Substitutions in a minibinder against an actinomycete nitroreductase family deazaflavin-dependent oxidoreductase

Target sequence: MKVIERPAPPTGVLRWLARLPIHLFRARLGWMFGTRVMLLTHTGRVSGRERRVVIEIVNHDDLRSGHIICCSGFGEKADWYKNVLRTPEVTVQVGTRAMRATATPLSADEGAEAMARYAERHPRAARKLARVMGFEVDGSESDFRAVGRERPFVRFTARA

Starting binder, 89 residues: GDDDEAAAALGNAAWLAYMDFVIAAKGDDDDALKSAFEELKSKIVEAFRFQLNKGTERGRRKAIAYSLFFEIIEIVYKIVRRLIRRRRQ

The site was a largely hydrophobic stretch of target helices, including Trp16, Leu17, Leu20, Pro21, Leu24, Trp31, Met32 and Phe33, next to the Gly34–Arg36 loop. The binder met it with helices 1 and 3. Every structure and effect described here came from a computer model, not a measurement. Each variant was built on and compared with the reference, meaning the best design up to that point.

(1) Versus the reference, p.Tyr18Phe/p.Met19Leu was probably an equally good binder, and was not kept. On helix 1, Phe18 gave up tyrosine's hydrogen bond to the backbone of target Leu17, but still lay against target Leu17, Pro21 and Phe33 and added Leu20. Neighbouring Leu19 settled against target Val132. The ring appeared to matter more than its hydroxyl.

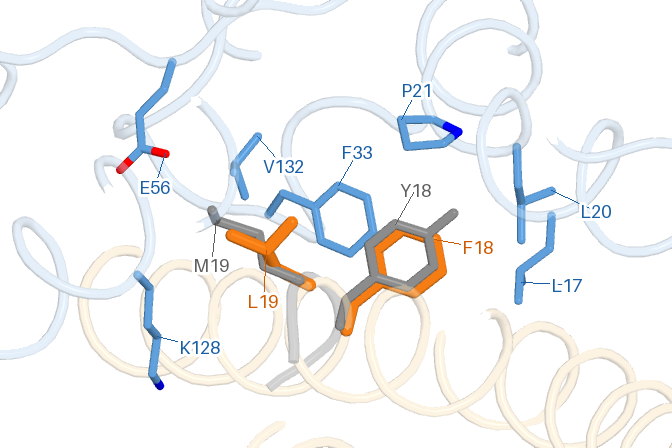
The p.Tyr18Phe/p.Met19Leu substitutions near target Leu17, Pro21, Phe33 and Val132, with old side chains gray, new ones orange and target residues blue. Here and below, any dashes link polar atoms that lie close in one sampled model; only those that persist from model to model count as bonds in the text.

(2) Upon p.Gly11Tyr/p.Tyr66Met, the complex was predicted to form far less readily. Tyr11 put a large ring against target Trp31 and Met32, where glycine had only grazed the surface. On helix 3, Met66 kept target Trp31 but lost both packing and a backbone hydrogen bond with Met32. Binder Asn12 also lost its bond to target Arg36, and binder Tyr18 and Phe69 left target Phe33, so the added bulk may have pried the surfaces apart.

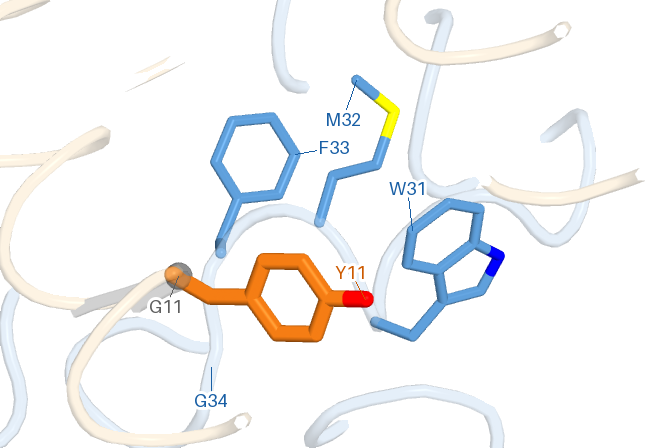
The p.Gly11Tyr substitution with target Trp31, Met32, Phe33 and Gly34.

(3) Modelling p.Phe69Val/p.Val76Ala suggested essentially unchanged binding, and the reference stayed. Both helix 3 side chains shrank. Val69 held target Leu24 and Met32 but no longer reached Leu20 or Phe33, while Ala76 still touched target Trp16 and Leu17. Binder Tyr18 and Ile73 picked up target Leu20, which may have compensated.

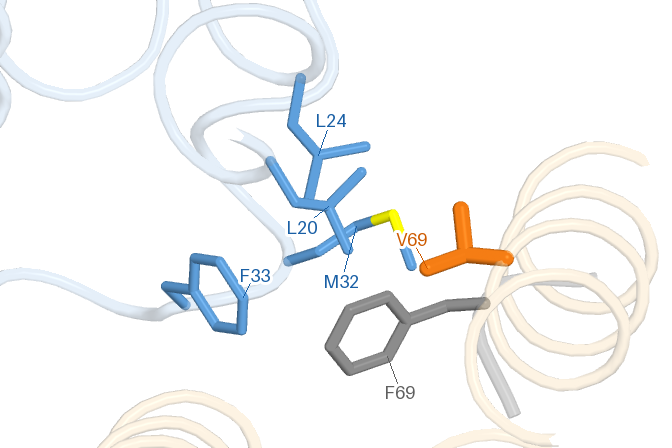
The p.Phe69Val substitution with target Leu20, Leu24, Met32 and Phe33.

(4) With p.Leu16Arg/p.Phe21Ile, binding was likely to be poorer. Binder Leu16 had rested against target Arg36 and Ala125, whereas Arg16 brought a positive charge close to that arginine. Ile21 all but lost the phenylalanine's contact with target Leu17. Charge repulsion, thinner packing or both could account for the drop.

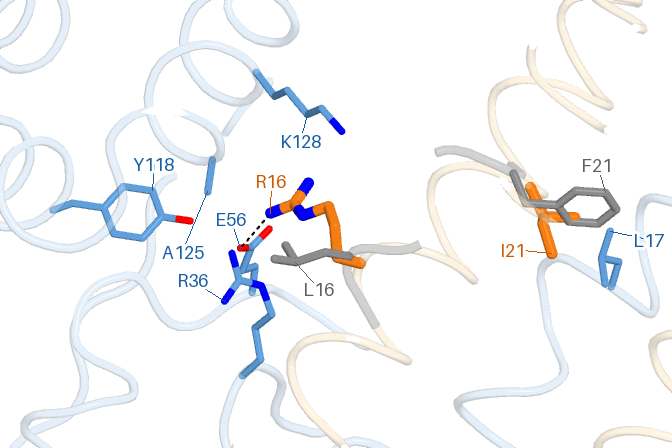
The p.Leu16Arg/p.Phe21Ile substitutions near target Leu17, Arg36 and Ala125.

(5) Against the reference, p.Ala25Ile/p.Lys62Glu lost on predicted affinity. Ile25 reached target Leu14, but elsewhere on helix 1, Phe21 and Ile23 came away from target Leu17 and Val132. On helix 3, Glu62 still lay against target Trp31. An acid is generally a poorer partner than a cation for an indole ring, though either substitution could have been responsible.

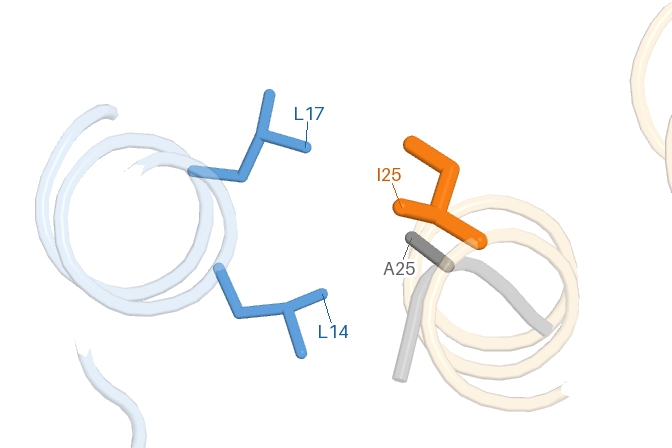
The p.Ala25Ile substitution with target Leu14 and Leu17.

(6) The p.Tyr18His/p.Tyr66Thr variant was probably a much weaker binder than the reference. His18 retained only target Phe33, losing Pro21 and both the packing and the hydrogen bond at Leu17. Thr66 touched target Met32 but lost Trp31 and the backbone bond. Smaller, more polar side chains presumably covered these two greasy patches badly.

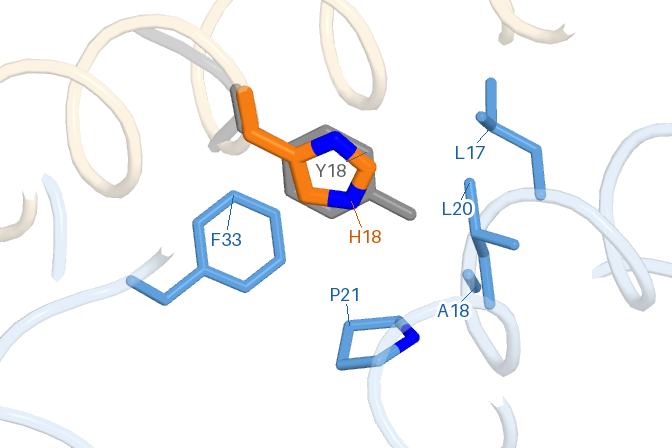
The p.Tyr18His substitution with target Leu17, Pro21 and Phe33.

(7) Upon p.Lys26Gln/p.Lys62Arg, the modelled complex formed more readily, and this variant became the reference. Gln26 only brushed target Pro10 and Leu14, and Arg62 lay against target Trp31 as lysine had. Binder Val22 gained target Ala18, while binder Ile23 lost target Val132. A flat guanidinium group can stack well on tryptophan, but these small contact changes did not clearly explain the gain.

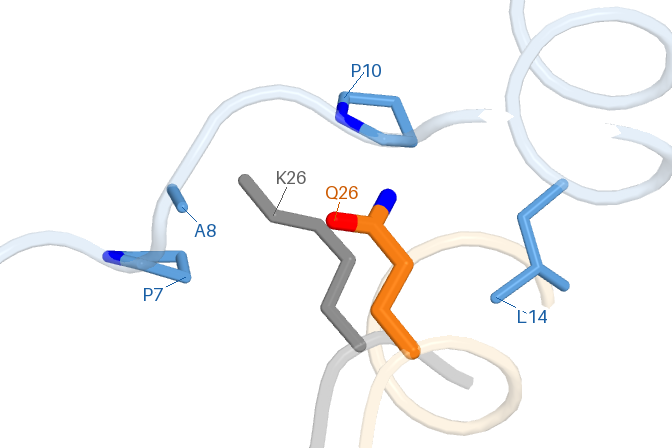
The p.Lys26Gln substitution near target Pro10 and Leu14.

(8) Modelling p.Trp15Arg/p.Ala65Asp suggested much poorer binding. The variant could not be placed reliably on the target, so its contacts were unknown. In the reference, binder Trp15 spanned target Pro21, Phe33, Arg36 and Val37, and binder Ala65 sat against target Trp31. Putting charges into both largely nonpolar spots, one beside an arginine, was a plausible cause.

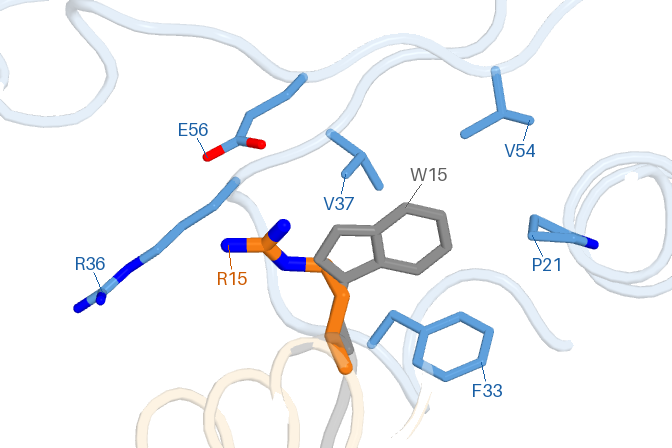
The p.Trp15Arg substitution site with target Pro21, Phe33, Arg36 and Val37.

(9) With p.Tyr18Phe/p.Ala65His, binding was likely to be comparable, so the reference was retained. Phe18 again preserved the ring's packing without the hydrogen bond. His65 reached beyond target Trp31 to Leu29 and Met32. There was apparently room for a larger residue at that helix 3 position, although the pair brought no net benefit.

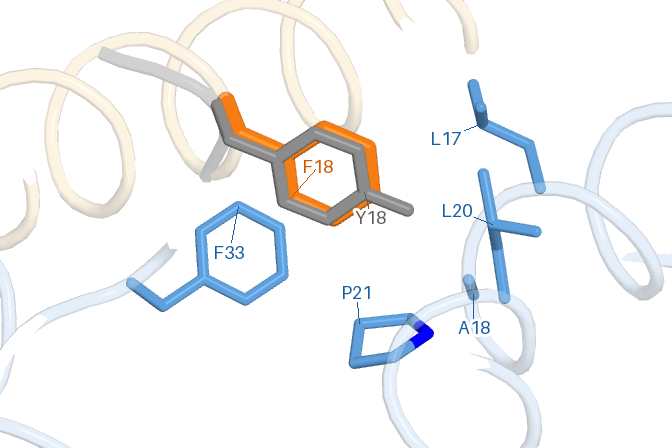
The p.Tyr18Phe substitution with target Leu17, Pro21 and Phe33.

(10) Against the reference, p.Gly11Arg/p.Gln26Asn lost heavily on predicted affinity. Arg11 hydrogen-bonded to the backbone of target Trp31 and lay along Met32, Phe33 and Gly34. Asn26 bonded to the backbone of target Ala8 and pressed against Pro10 and Leu14. Despite these additions, binder Asn12 lost its bonds to the backbone of target Thr35 and Arg36. As in variant 2, a large residue at binder position 11 may have disturbed how helix 1 sat against the loop.

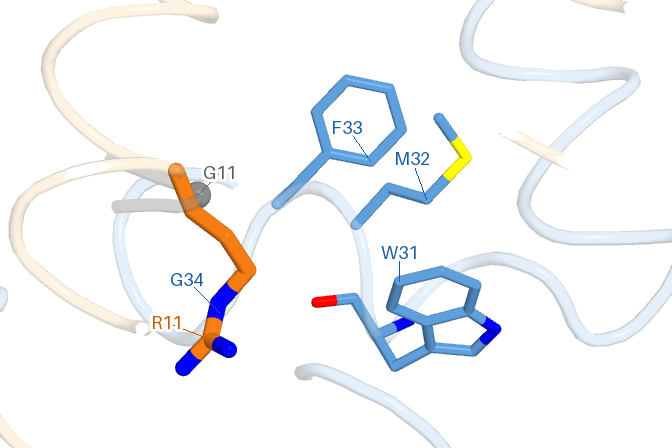
The p.Gly11Arg substitution with target Trp31, Met32, Phe33 and Gly34.

(11) Versus the reference, p.Tyr18Phe/p.Gln51His was probably just as good a binder, and was not carried forward. Phe18 stayed on target Leu17 and Pro21, this time without Phe33. On helix 2, Gln51 had made no consistent contact and His51 merely skimmed target Trp31, so that position seemed peripheral.

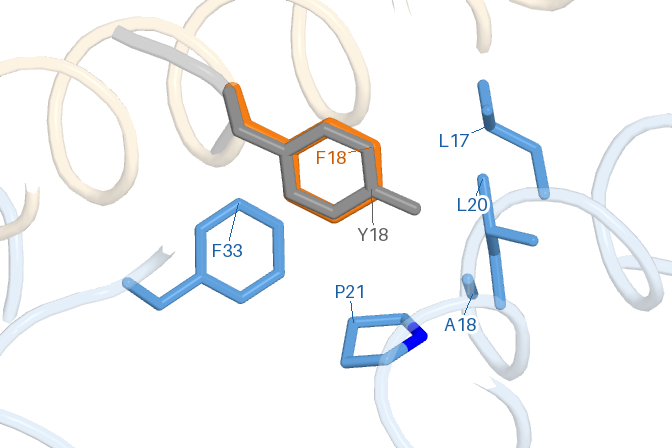
The p.Tyr18Phe substitution amid target Leu17, Leu20, Pro21 and Phe33.

(12) Upon p.Ala8Val/p.Tyr18Leu, the complex was predicted to form less readily. Val8, early in helix 1, gained packing against target Gly34 and Thr35. Leu18 held only target Phe33, the same pattern as histidine, and binder Val22 and Val76 also slipped off target Leu17. Some new contacts formed elsewhere, but the comparison with phenylalanine hinted that binder position 18 needed a broad nonpolar ring.

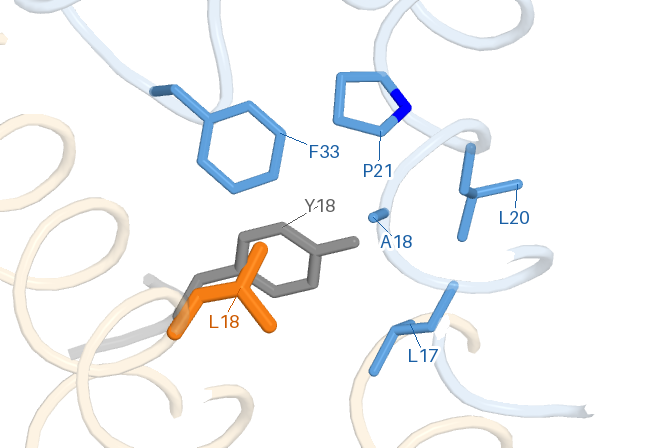
The p.Tyr18Leu substitution with target Leu17, Pro21 and Phe33.

(13) Modelling p.Arg62Glu/p.Phe69Ala suggested far poorer binding. Glu62 remained against target Trp31, but Ala69 scarcely reached target Met32 and left Leu20, Leu24 and Phe33 altogether. Valine had been tolerated there in variant 3, so alanine may have been too small to fill the space. Glu62 had also featured in a predicted loss before, and could have shared the blame.

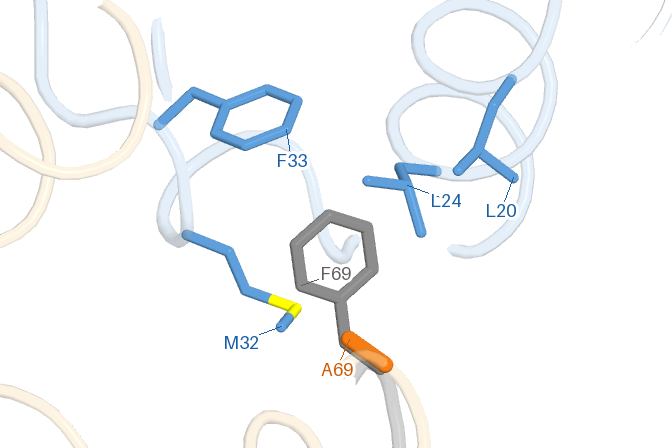
The p.Phe69Ala substitution with target Leu20, Leu24, Met32 and Phe33.

(14) With p.Ala14Val/p.Leu16Ser, binding was likely to be better, and this became the new reference. On helix 1, Val14 packed against target Phe33, where alanine had only grazed Met32. Ser16 gave up leucine's packing with target Arg36, leaving a small polar group near Arg36 and Lys128. Binder Tyr18 lost target Phe33, and binder Val22 lost target Ala18. Better hydrophobic filling and a more suitable neighbour for the charged residues could both have helped.

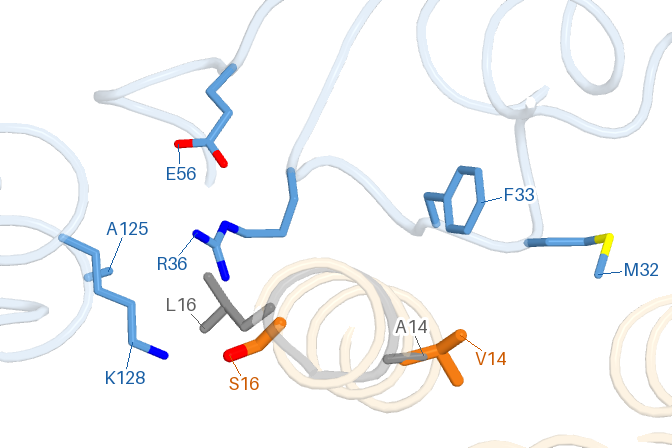
The p.Ala14Val/p.Leu16Ser substitutions near target Met32, Phe33, Arg36 and Lys128.

(15) Against that reference, p.Val14Ala/p.Tyr18Phe lost on predicted affinity. Returning to alanine removed the valine's contact with target Phe33, while Phe18 kept target Leu17 and Pro21 and shed the hydrogen bond. Since Phe18 had appeared in three ties, losing Val14 was the likelier cause, though it was not tested alone.

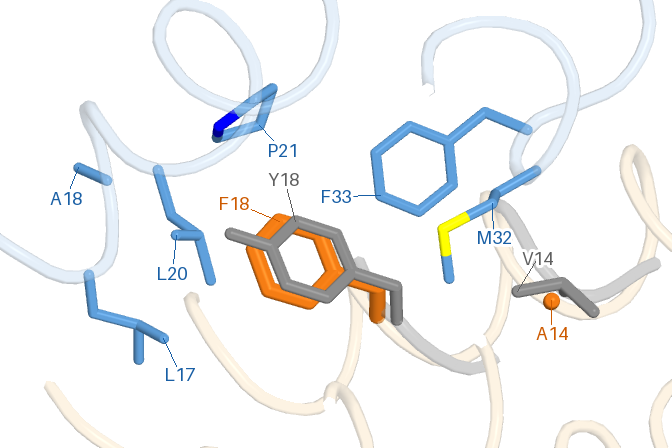
The p.Val14Ala/p.Tyr18Phe substitutions near target Leu17, Pro21, Met32 and Phe33.

(16) The p.Tyr18Asp/p.Phe21Glu variant was probably a far weaker binder than the reference. The model found no dependable binding arrangement for it. Both original rings had covered target Leu17, and Tyr18 had also met target Pro21. Two carboxylates would be costly to strip of water against such a nonpolar surface.

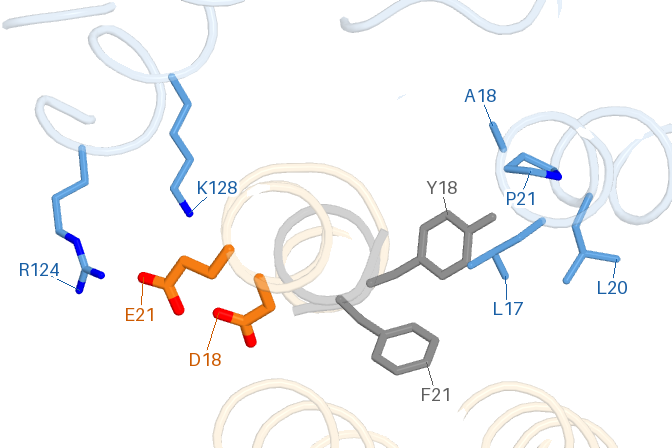
The p.Tyr18Asp/p.Phe21Glu variant laid onto the reference's pose, near target Leu17, Pro21, Arg124 and Lys128.

(17) Upon p.Asn12Ser/p.Ser16Asn, the modelled complex formed about as readily, and the reference stood. Ser12 still touched target Arg36 but lacked asparagine's hydrogen bonds to the backbone of Thr35 and Arg36. One helical turn along, Asn16 gained a hydrogen bond to target Arg36, and binder Trp15 added target Val54. One polar attachment to the loop may have stood in for another.

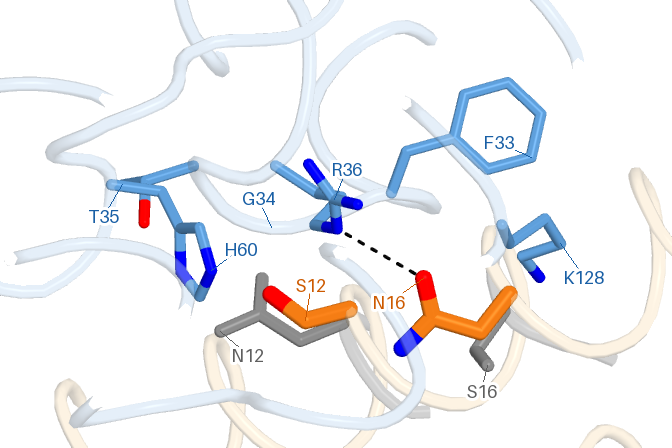
The p.Asn12Ser/p.Ser16Asn substitutions near target Thr35, Arg36 and Lys128.

(18) Modelling p.Arg62Lys/p.Tyr66Leu suggested little change in binding, so it was not adopted. Lys62 stayed against target Trp31. Leu66 lost the backbone hydrogen bond but, unlike methionine or threonine earlier, packed against both target Trp31 and Met32. Covering both residues seemed more important than the bond or an aromatic ring.

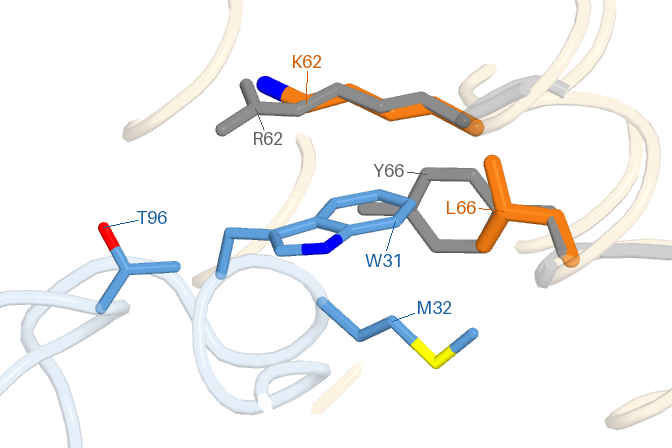
The p.Arg62Lys/p.Tyr66Leu substitutions with target Trp31, Met32 and Thr96.

The best design overall was variant 14, which carried p.Ala14Val/p.Leu16Ser/p.Lys26Gln/p.Lys62Arg and was predicted to bind better than the starting design. Its interface was modelled with confidence, and included a hydrogen bond from binder Trp15 to target Glu56 and a salt bridge from binder Asp20 to target Lys128.

Final binder: GDDDEAAAALGNAVWSAYMDFVIAAQGDDDDALKSAFEELKSKIVEAFRFQLNKGTERGRRRAIAYSLFFEIIEIVYKIVRRLIRRRRQ

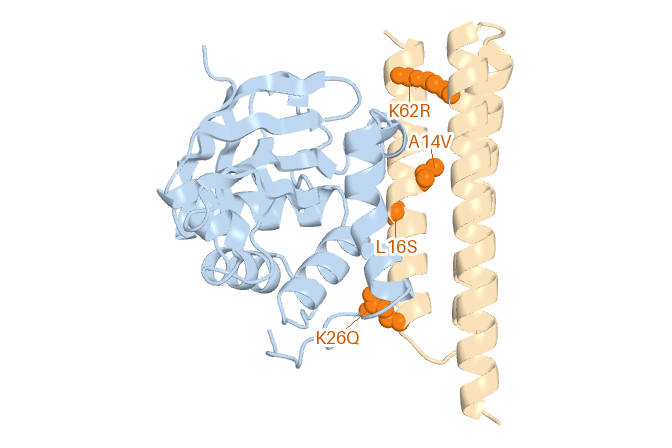
The whole final complex, with the target pale blue, the binder pale orange and side chains that differ from the start as orange spheres.

As for what this target wants, the substitutions all came in pairs, so preferences at single positions remain inferences. On binder helix 1, the predictions favored Val14 against target Phe33, Trp15 between target Pro21 and Val37, and aromatic rings over target Leu17, with Tyr or Phe at 18 and Phe at 21. Beside target Arg36, they favored small, neutral, polar residues at binder positions 12 and 16.

On binder helix 3, they favored Arg or Lys at 62 against target Trp31, Tyr or Leu at 66 covering target Trp31 and Met32, and a hydrophobic residue at 69, with Phe retained and Val tolerated. They disfavored variants with bulk at binder Gly11, arginine at 15 or 16, acids at 18, 21, 62 or 65, or alanine at 69. Extra contacts at the edges did not reliably improve predicted binding, whereas both gains left the central hydrophobic side chains in place.